Side-chain edits in a minibinder for an S4 domain protein

The starting design is a 67-residue minibinder that lays two helices against its target, an RNA-binding S4 domain-containing protein. Helix 1 meets a long loop and the target's C-terminal helix, while helix 2 crosses its strands and reaches that same helix. All structures and binding outcomes here are computed, not measured.

Target sequence: MTGQRLDKWLWCARLAKTRSAATRLIADGKVRINGERVRKPSRLVQHGDVVTATPPGRLVVWRVLDAAERRGPAPLAQTLYDDLTPPLDETEGDAGSEARVGKRPTKRDRRRIDTFRALWS

Starting binder: DAIRRWFNRERRRFRRRFKRQIDKLRVELKREPGDSPAAAEIRARIKAYTIGSKNSLDMLNLNERAQ

Here is the predicted structure of the unmutated complex.
């Protein structure tokens, strides 16, 4: 794999619905490569790079596997990366631990927590 | 307070999930010849999970500070 522009790669991998949305995500500081925040959409990604991004309502951790010359359908896009994003935890273990601690969040705190949970689930 | 407890819980969840994957890969690595292509790929995945864990925790920390 030769290097590919980060904005094109994110668009081809379908993290962003348009090339412009990919460019904006990068410029807003929502994307990191190997831990480094990147603000240049033209930054090249290479095979094995770890891309972390927070598009609205999501957190993804993707390892770059390949480049694409064109944005294809979703199955093709999925071949461009190894998805390391932790799955949603549906078990009750952590919720039970919080309840056992005995402190009840306020209504306002619960709203803020639900907002963050939606962004990161 | 409740917001800090939520972020602490999320950091523990991310650490645990990434550690689980890394530990599975370490077991698989022991079964491979050290210089095989399969061993090289397993080491690359371990490195990627380690980087991803750190990045995810850093982003959670930044979001908590923005509160």

Each mutant is built on, and compared with, the best design so far, called the template.

R16Q, in helix 1, leaves predicted binding about the same. Arg16 forms salt bridges with the target's Asp89 and Asp94, whereas glutamine finds no lasting partner. Those loop charges seem to add little, and the template keeps arginine.

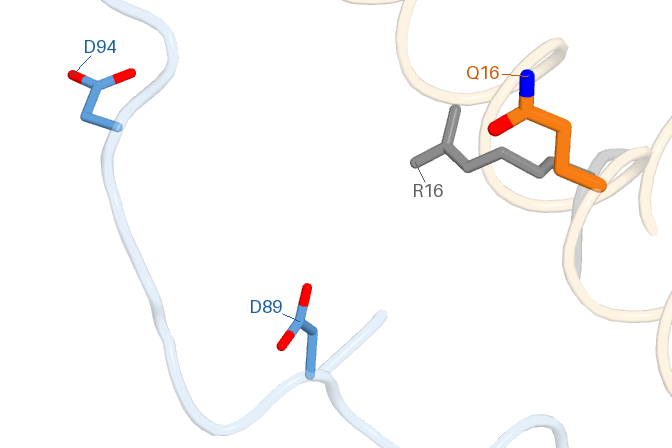
R16Q beside target Asp89 and Asp94, with the old side chain in gray, the new one in orange and target residues in blue. Throughout, dashed lines are the polar contacts of just the one model drawn; the description keeps to bonds found in a majority of the models.

L62D, late in helix 2, is predicted to improve binding. Leucine only grazes the target's Arg32 and Arg37, but aspartate forms salt bridges with both. A negative charge likely suits this positive patch better than a hydrocarbon does. This mutant becomes the template.

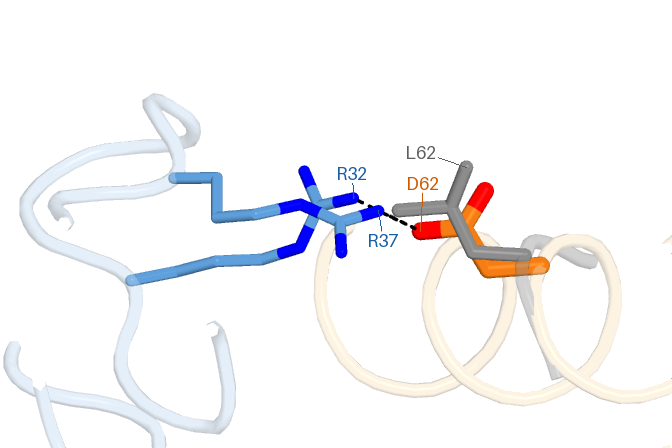
L62D with target Arg32 and Arg37.

A44E, in helix 2, makes no real difference to the calculation and is dropped. Glutamate could in principle pair with the target's Arg63, but like alanine it only brushes that residue.

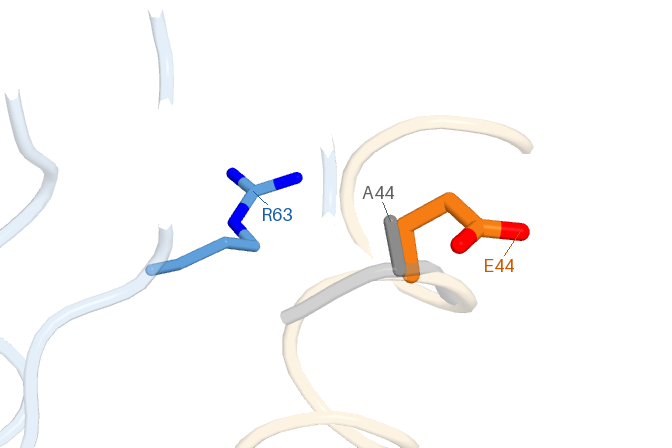
A44E near target Arg63.

F14L, in helix 1, comes out far ahead in the prediction and joins the template. Phenylalanine lies against the target's Leu59 and Trp120, and leucine keeps only Trp120. Elsewhere, binder Arg9 gains a salt bridge to target Glu98, and binder Gln21 meets target Pro86 and Pro87. Removing the bulky ring may let the helix settle more comfortably.

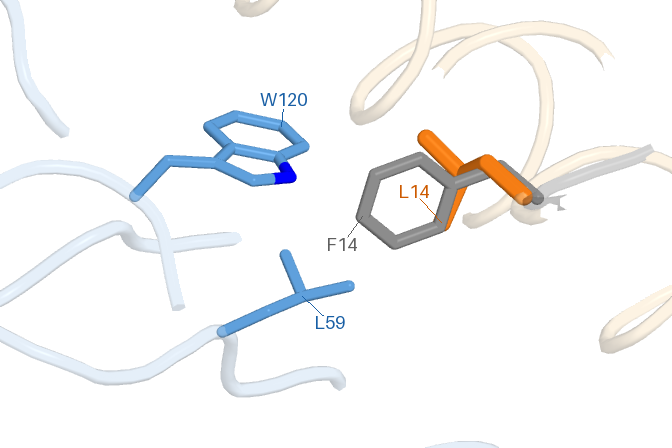
F14L with target Leu59 and Trp120.

Q67R, at the binder's C-terminus, is predicted to destabilize the complex. Both side chains touch the target's Phe116, but glutamine's hydrogen bond to target Arg112 gives way to a close approach of positive charges. Repulsion is the likely cost, and Gln67 stays.

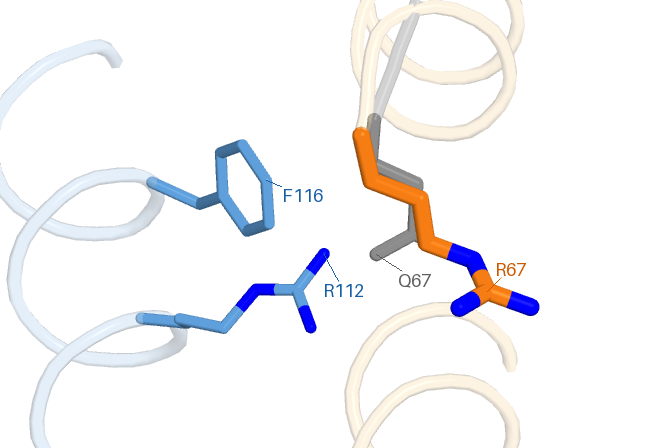
Q67R with target Arg112 and Phe116.

With R13Y, in helix 1, the prediction holds level. Arginine has no stable contact here, while tyrosine rests against the target's Asp89 and Glu92 and hydrogen-bonds to the Asp89 backbone. The added contacts bring no clear benefit, so the template stands.

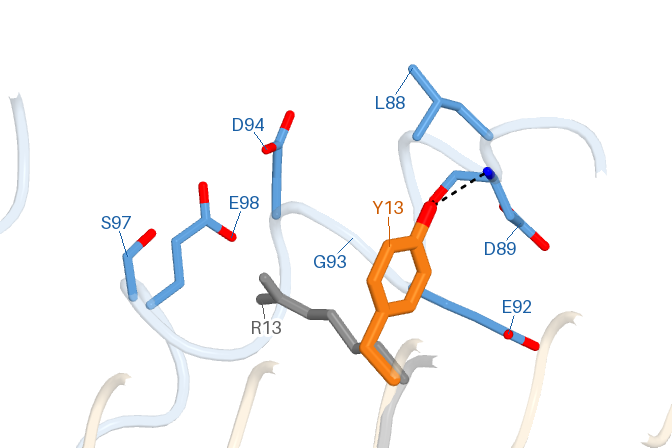
R13Y along the target loop around Asp89 and Glu92.

The calculation favors N55A, in helix 2, and the edit is kept. Asparagine touches the target's Arg32 and hydrogen-bonds to its Thr52 and the backbone of Gly35; alanine simply sits against Thr52. Other contacts go too, including the bridge from binder Arg9 to target Glu98, so contacts alone do not explain the gain. Perhaps asparagine's hydrogen bonds fail to repay the cost of taking its amide out of water.

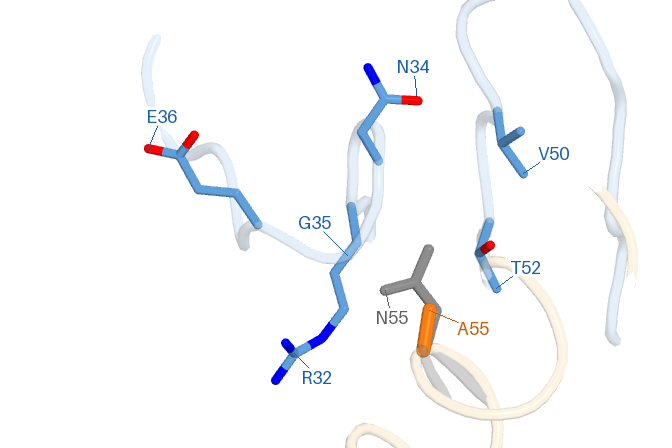
N55A among target Arg32, Gly35 and Thr52.

W6A and R17F, made together in helix 1, are predicted to stabilize the complex. Trp6 lies against the target's Ile113, Phe116 and Arg117, whereas Ala6 meets Leu119. Arg17 hydrogen-bonds to the backbone of target Pro86 and Pro87, whereas Phe17 covers Thr85 and both prolines, whose rings are natural partners for an aromatic group. The binder also shifts, bringing its Phe7 onto target Leu119 and its Glu10 onto target Phe116 and Leu119. Both edits enter the template, and neither can take the credit alone.

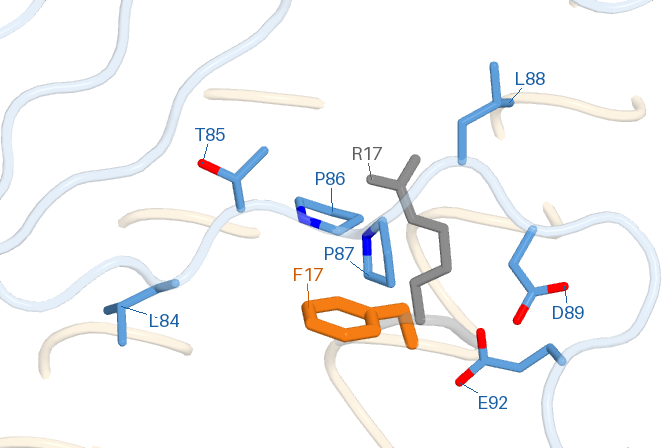
R17F beside target Thr85, Pro86 and Pro87.

E10M in helix 1, paired with L60Y in helix 2, comes out behind in the prediction. Methionine keeps the target's Phe116 and Leu119 but loses glutamate's contact and hydrogen bond with Trp120. Tyrosine touches all three and hydrogen-bonds to Trp120, leucine's only partner, while binder Leu14 loses that ring. The rearrangement around target Trp120 may be the trouble, but either edit could be responsible and neither is kept.

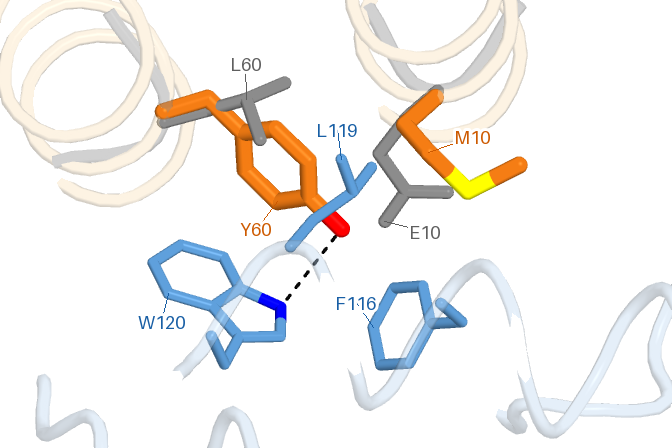
E10M and L60Y with target Phe116, Leu119 and Trp120.

F17W is neutral in the calculation. The larger ring keeps the target's Thr85, Pro86 and Pro87 and reaches Leu84 as well. Phenylalanine apparently covers enough of this loop already, and it remains.

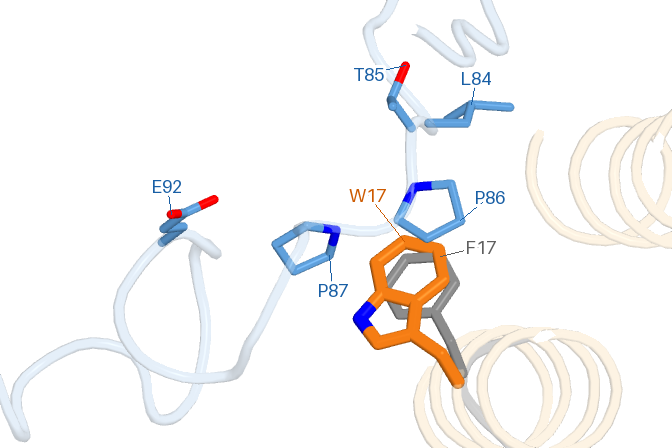
F17W along target Leu84, Thr85, Pro86 and Pro87.

R13M leaves the prediction essentially unchanged and is set aside. In the current template, Arg13 hydrogen-bonds to the backbone of target Pro87. Methionine trades that for contact with target Thr91, seemingly an even exchange.

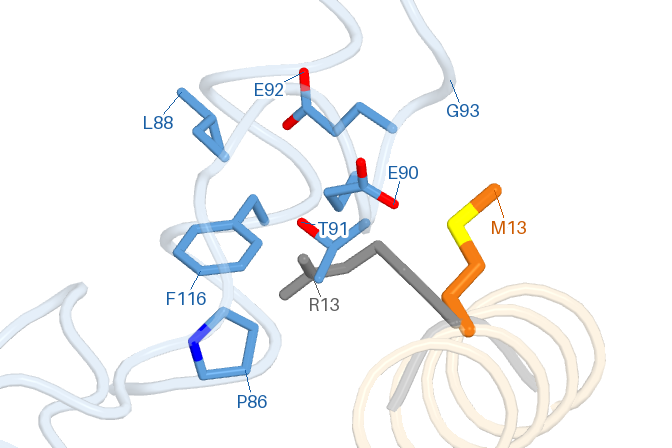
R13M near target Pro86, Leu88 and Thr91.

E41W, early in helix 2, is neither favored nor disfavored by the calculation. Glutamate bridges to the target's Arg63 but also sits near its negative Asp82. Tryptophan instead leans on target Arg63 and Leu65. Losing attraction and repulsion together may balance out, and Glu41 stays.

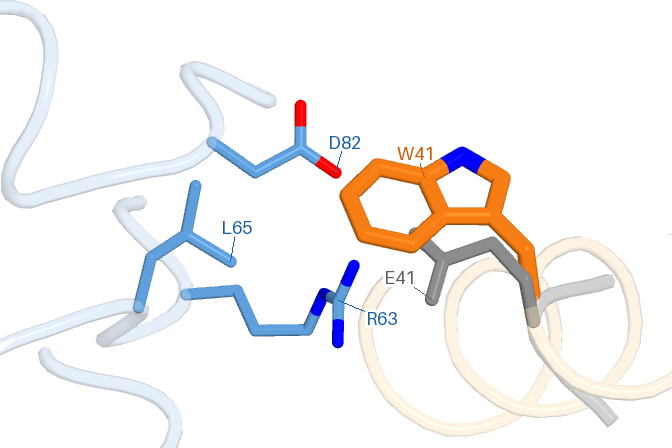
E41W with target Arg63, Leu65 and Asp82.

L14G comes out about even in the prediction, although glycine gives up leucine's contacts with the target's Pro86 and Trp120. This suggests that F14L helps mainly by removing phenylalanine, and less through anything leucine adds. The template retains Leu14.

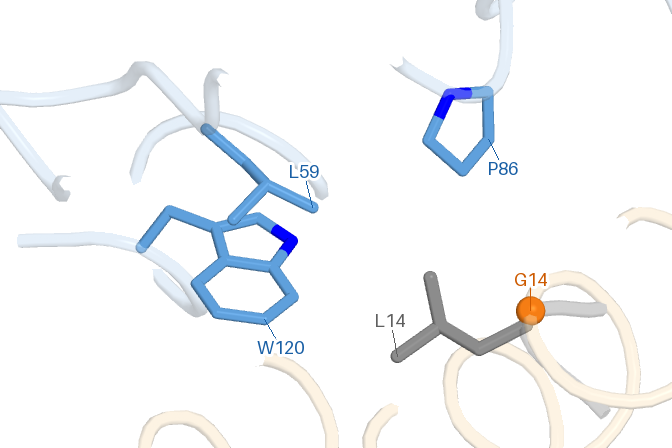
L14G with target Leu59, Pro86 and Trp120.

Reversing a helix 2 charge with R45E has little effect on predicted binding. Arginine pairs with the target's Asp82 while lying near its positive Arg63. Glutamate escapes that repulsion but meets a like charge in Asp82. Neither charge seems ideal for this mixed patch, and Arg45 remains.

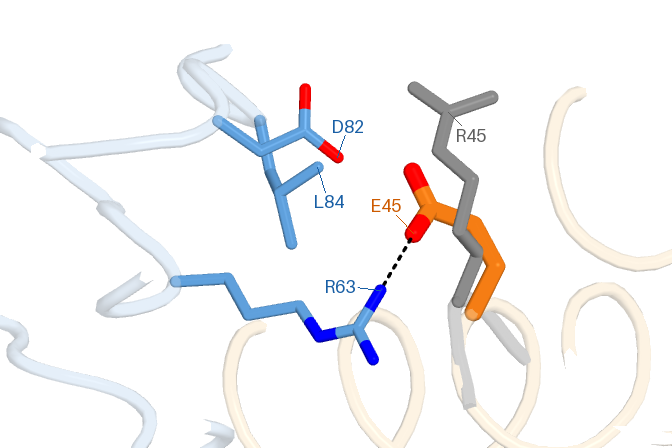
R45E beside target Arg63, Asp82 and Leu84.

R13E roughly ties with the template in the calculation and is not adopted. The hydrogen bond to the backbone of target Pro87 goes, with nothing lasting in its place. Since tyrosine, methionine and glutamate all match arginine, position 13 appears to contribute little.

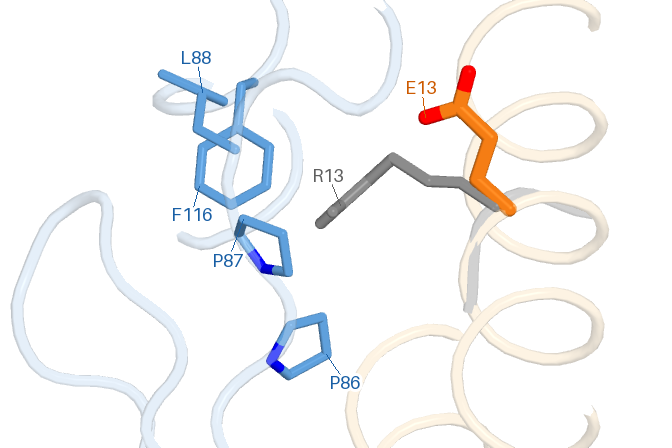
R13E near target Pro86, Pro87 and Leu88.

L60N is predicted to impair binding severely. Asparagine still touches the target's Trp120, as leucine does, but the binder shifts and its Glu10 loses target Leu119 and Trp120, hydrogen bond included. New contacts, such as binder Phe18 with target Leu59, do not compensate. A polar amide is probably a poor substitute for leucine against the tryptophan ring, so Leu60 stays.

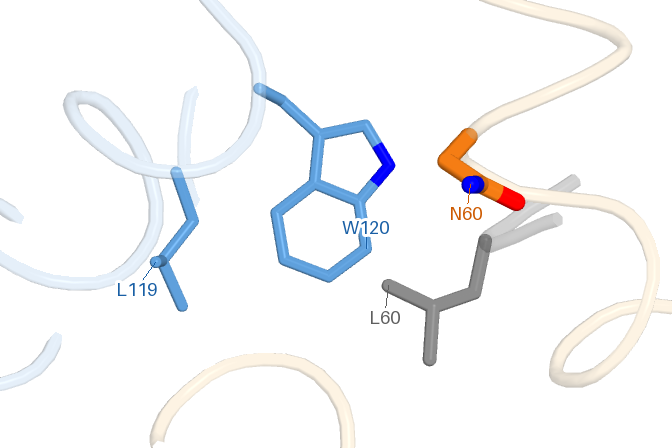
L60N with target Leu119 and Trp120.

R65Q, near the end of helix 2, leaves predicted binding much as it is. Neither side chain holds a contact with the target, and the template is unchanged.

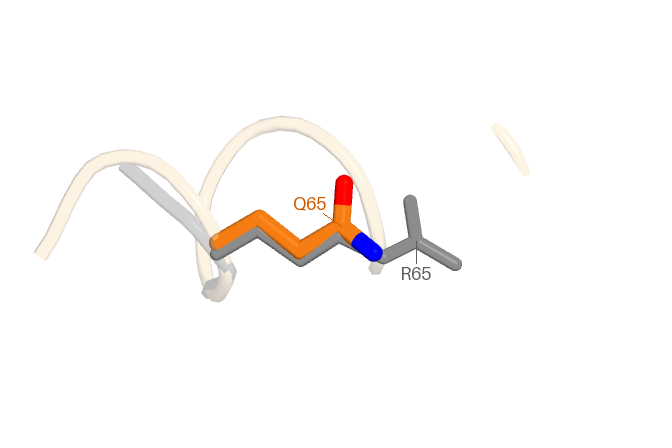
R65Q, with no target residue close enough to draw.

A6M and A55T together draw level with the template in the prediction. Position 6 moves from the target's Leu119 to Thr115, while threonine adds target Arg32 and Gly35 to alanine's contact with Thr52. Meanwhile, binder Asp58 loses its salt bridge to target Arg32. The edits may each be neutral or may cancel, and neither is kept.

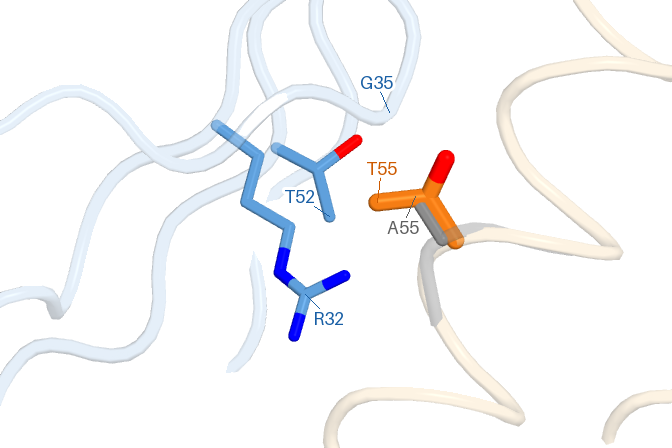
A55T with target Arg32, Gly35 and Thr52.

The best design overall carries W6A, F14L, R17F, N55A and L62D. It comes out far ahead of the start in the prediction, with a confidently modelled interface.

Final binder: DAIRRAFNRERRRLRRFFKRQIDKLRVELKREPGDSPAAAEIRARIKAYTIGSKASLDMLNDNERAQ

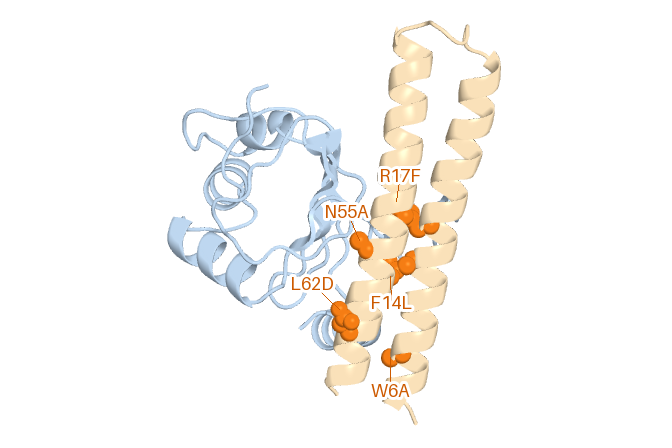
The final complex, with the target in pale blue, the binder in pale orange and side chains that differ from the start as orange spheres.

Against this target, the predictions favor a hydrophobic leucine at binder position 60 to meet target Trp120, with binder Glu10 hydrogen-bonding to the same ring. On the strand side, they favor an acid at position 62 for target Arg32 and Arg37, and a small alanine at 55 against target Thr52. An aromatic ring at 17 over the target's Pro86 and Pro87 is favored in combination with alanine at 6. Binder positions 13, 16, 41, 44, 45 and 65 tolerate the substitutions tried. The predictions argue against a bulky phenylalanine at 14, a polar asparagine at 60, the pairing of Met10 with Tyr60, and a positive charge at 67 beside target Arg112.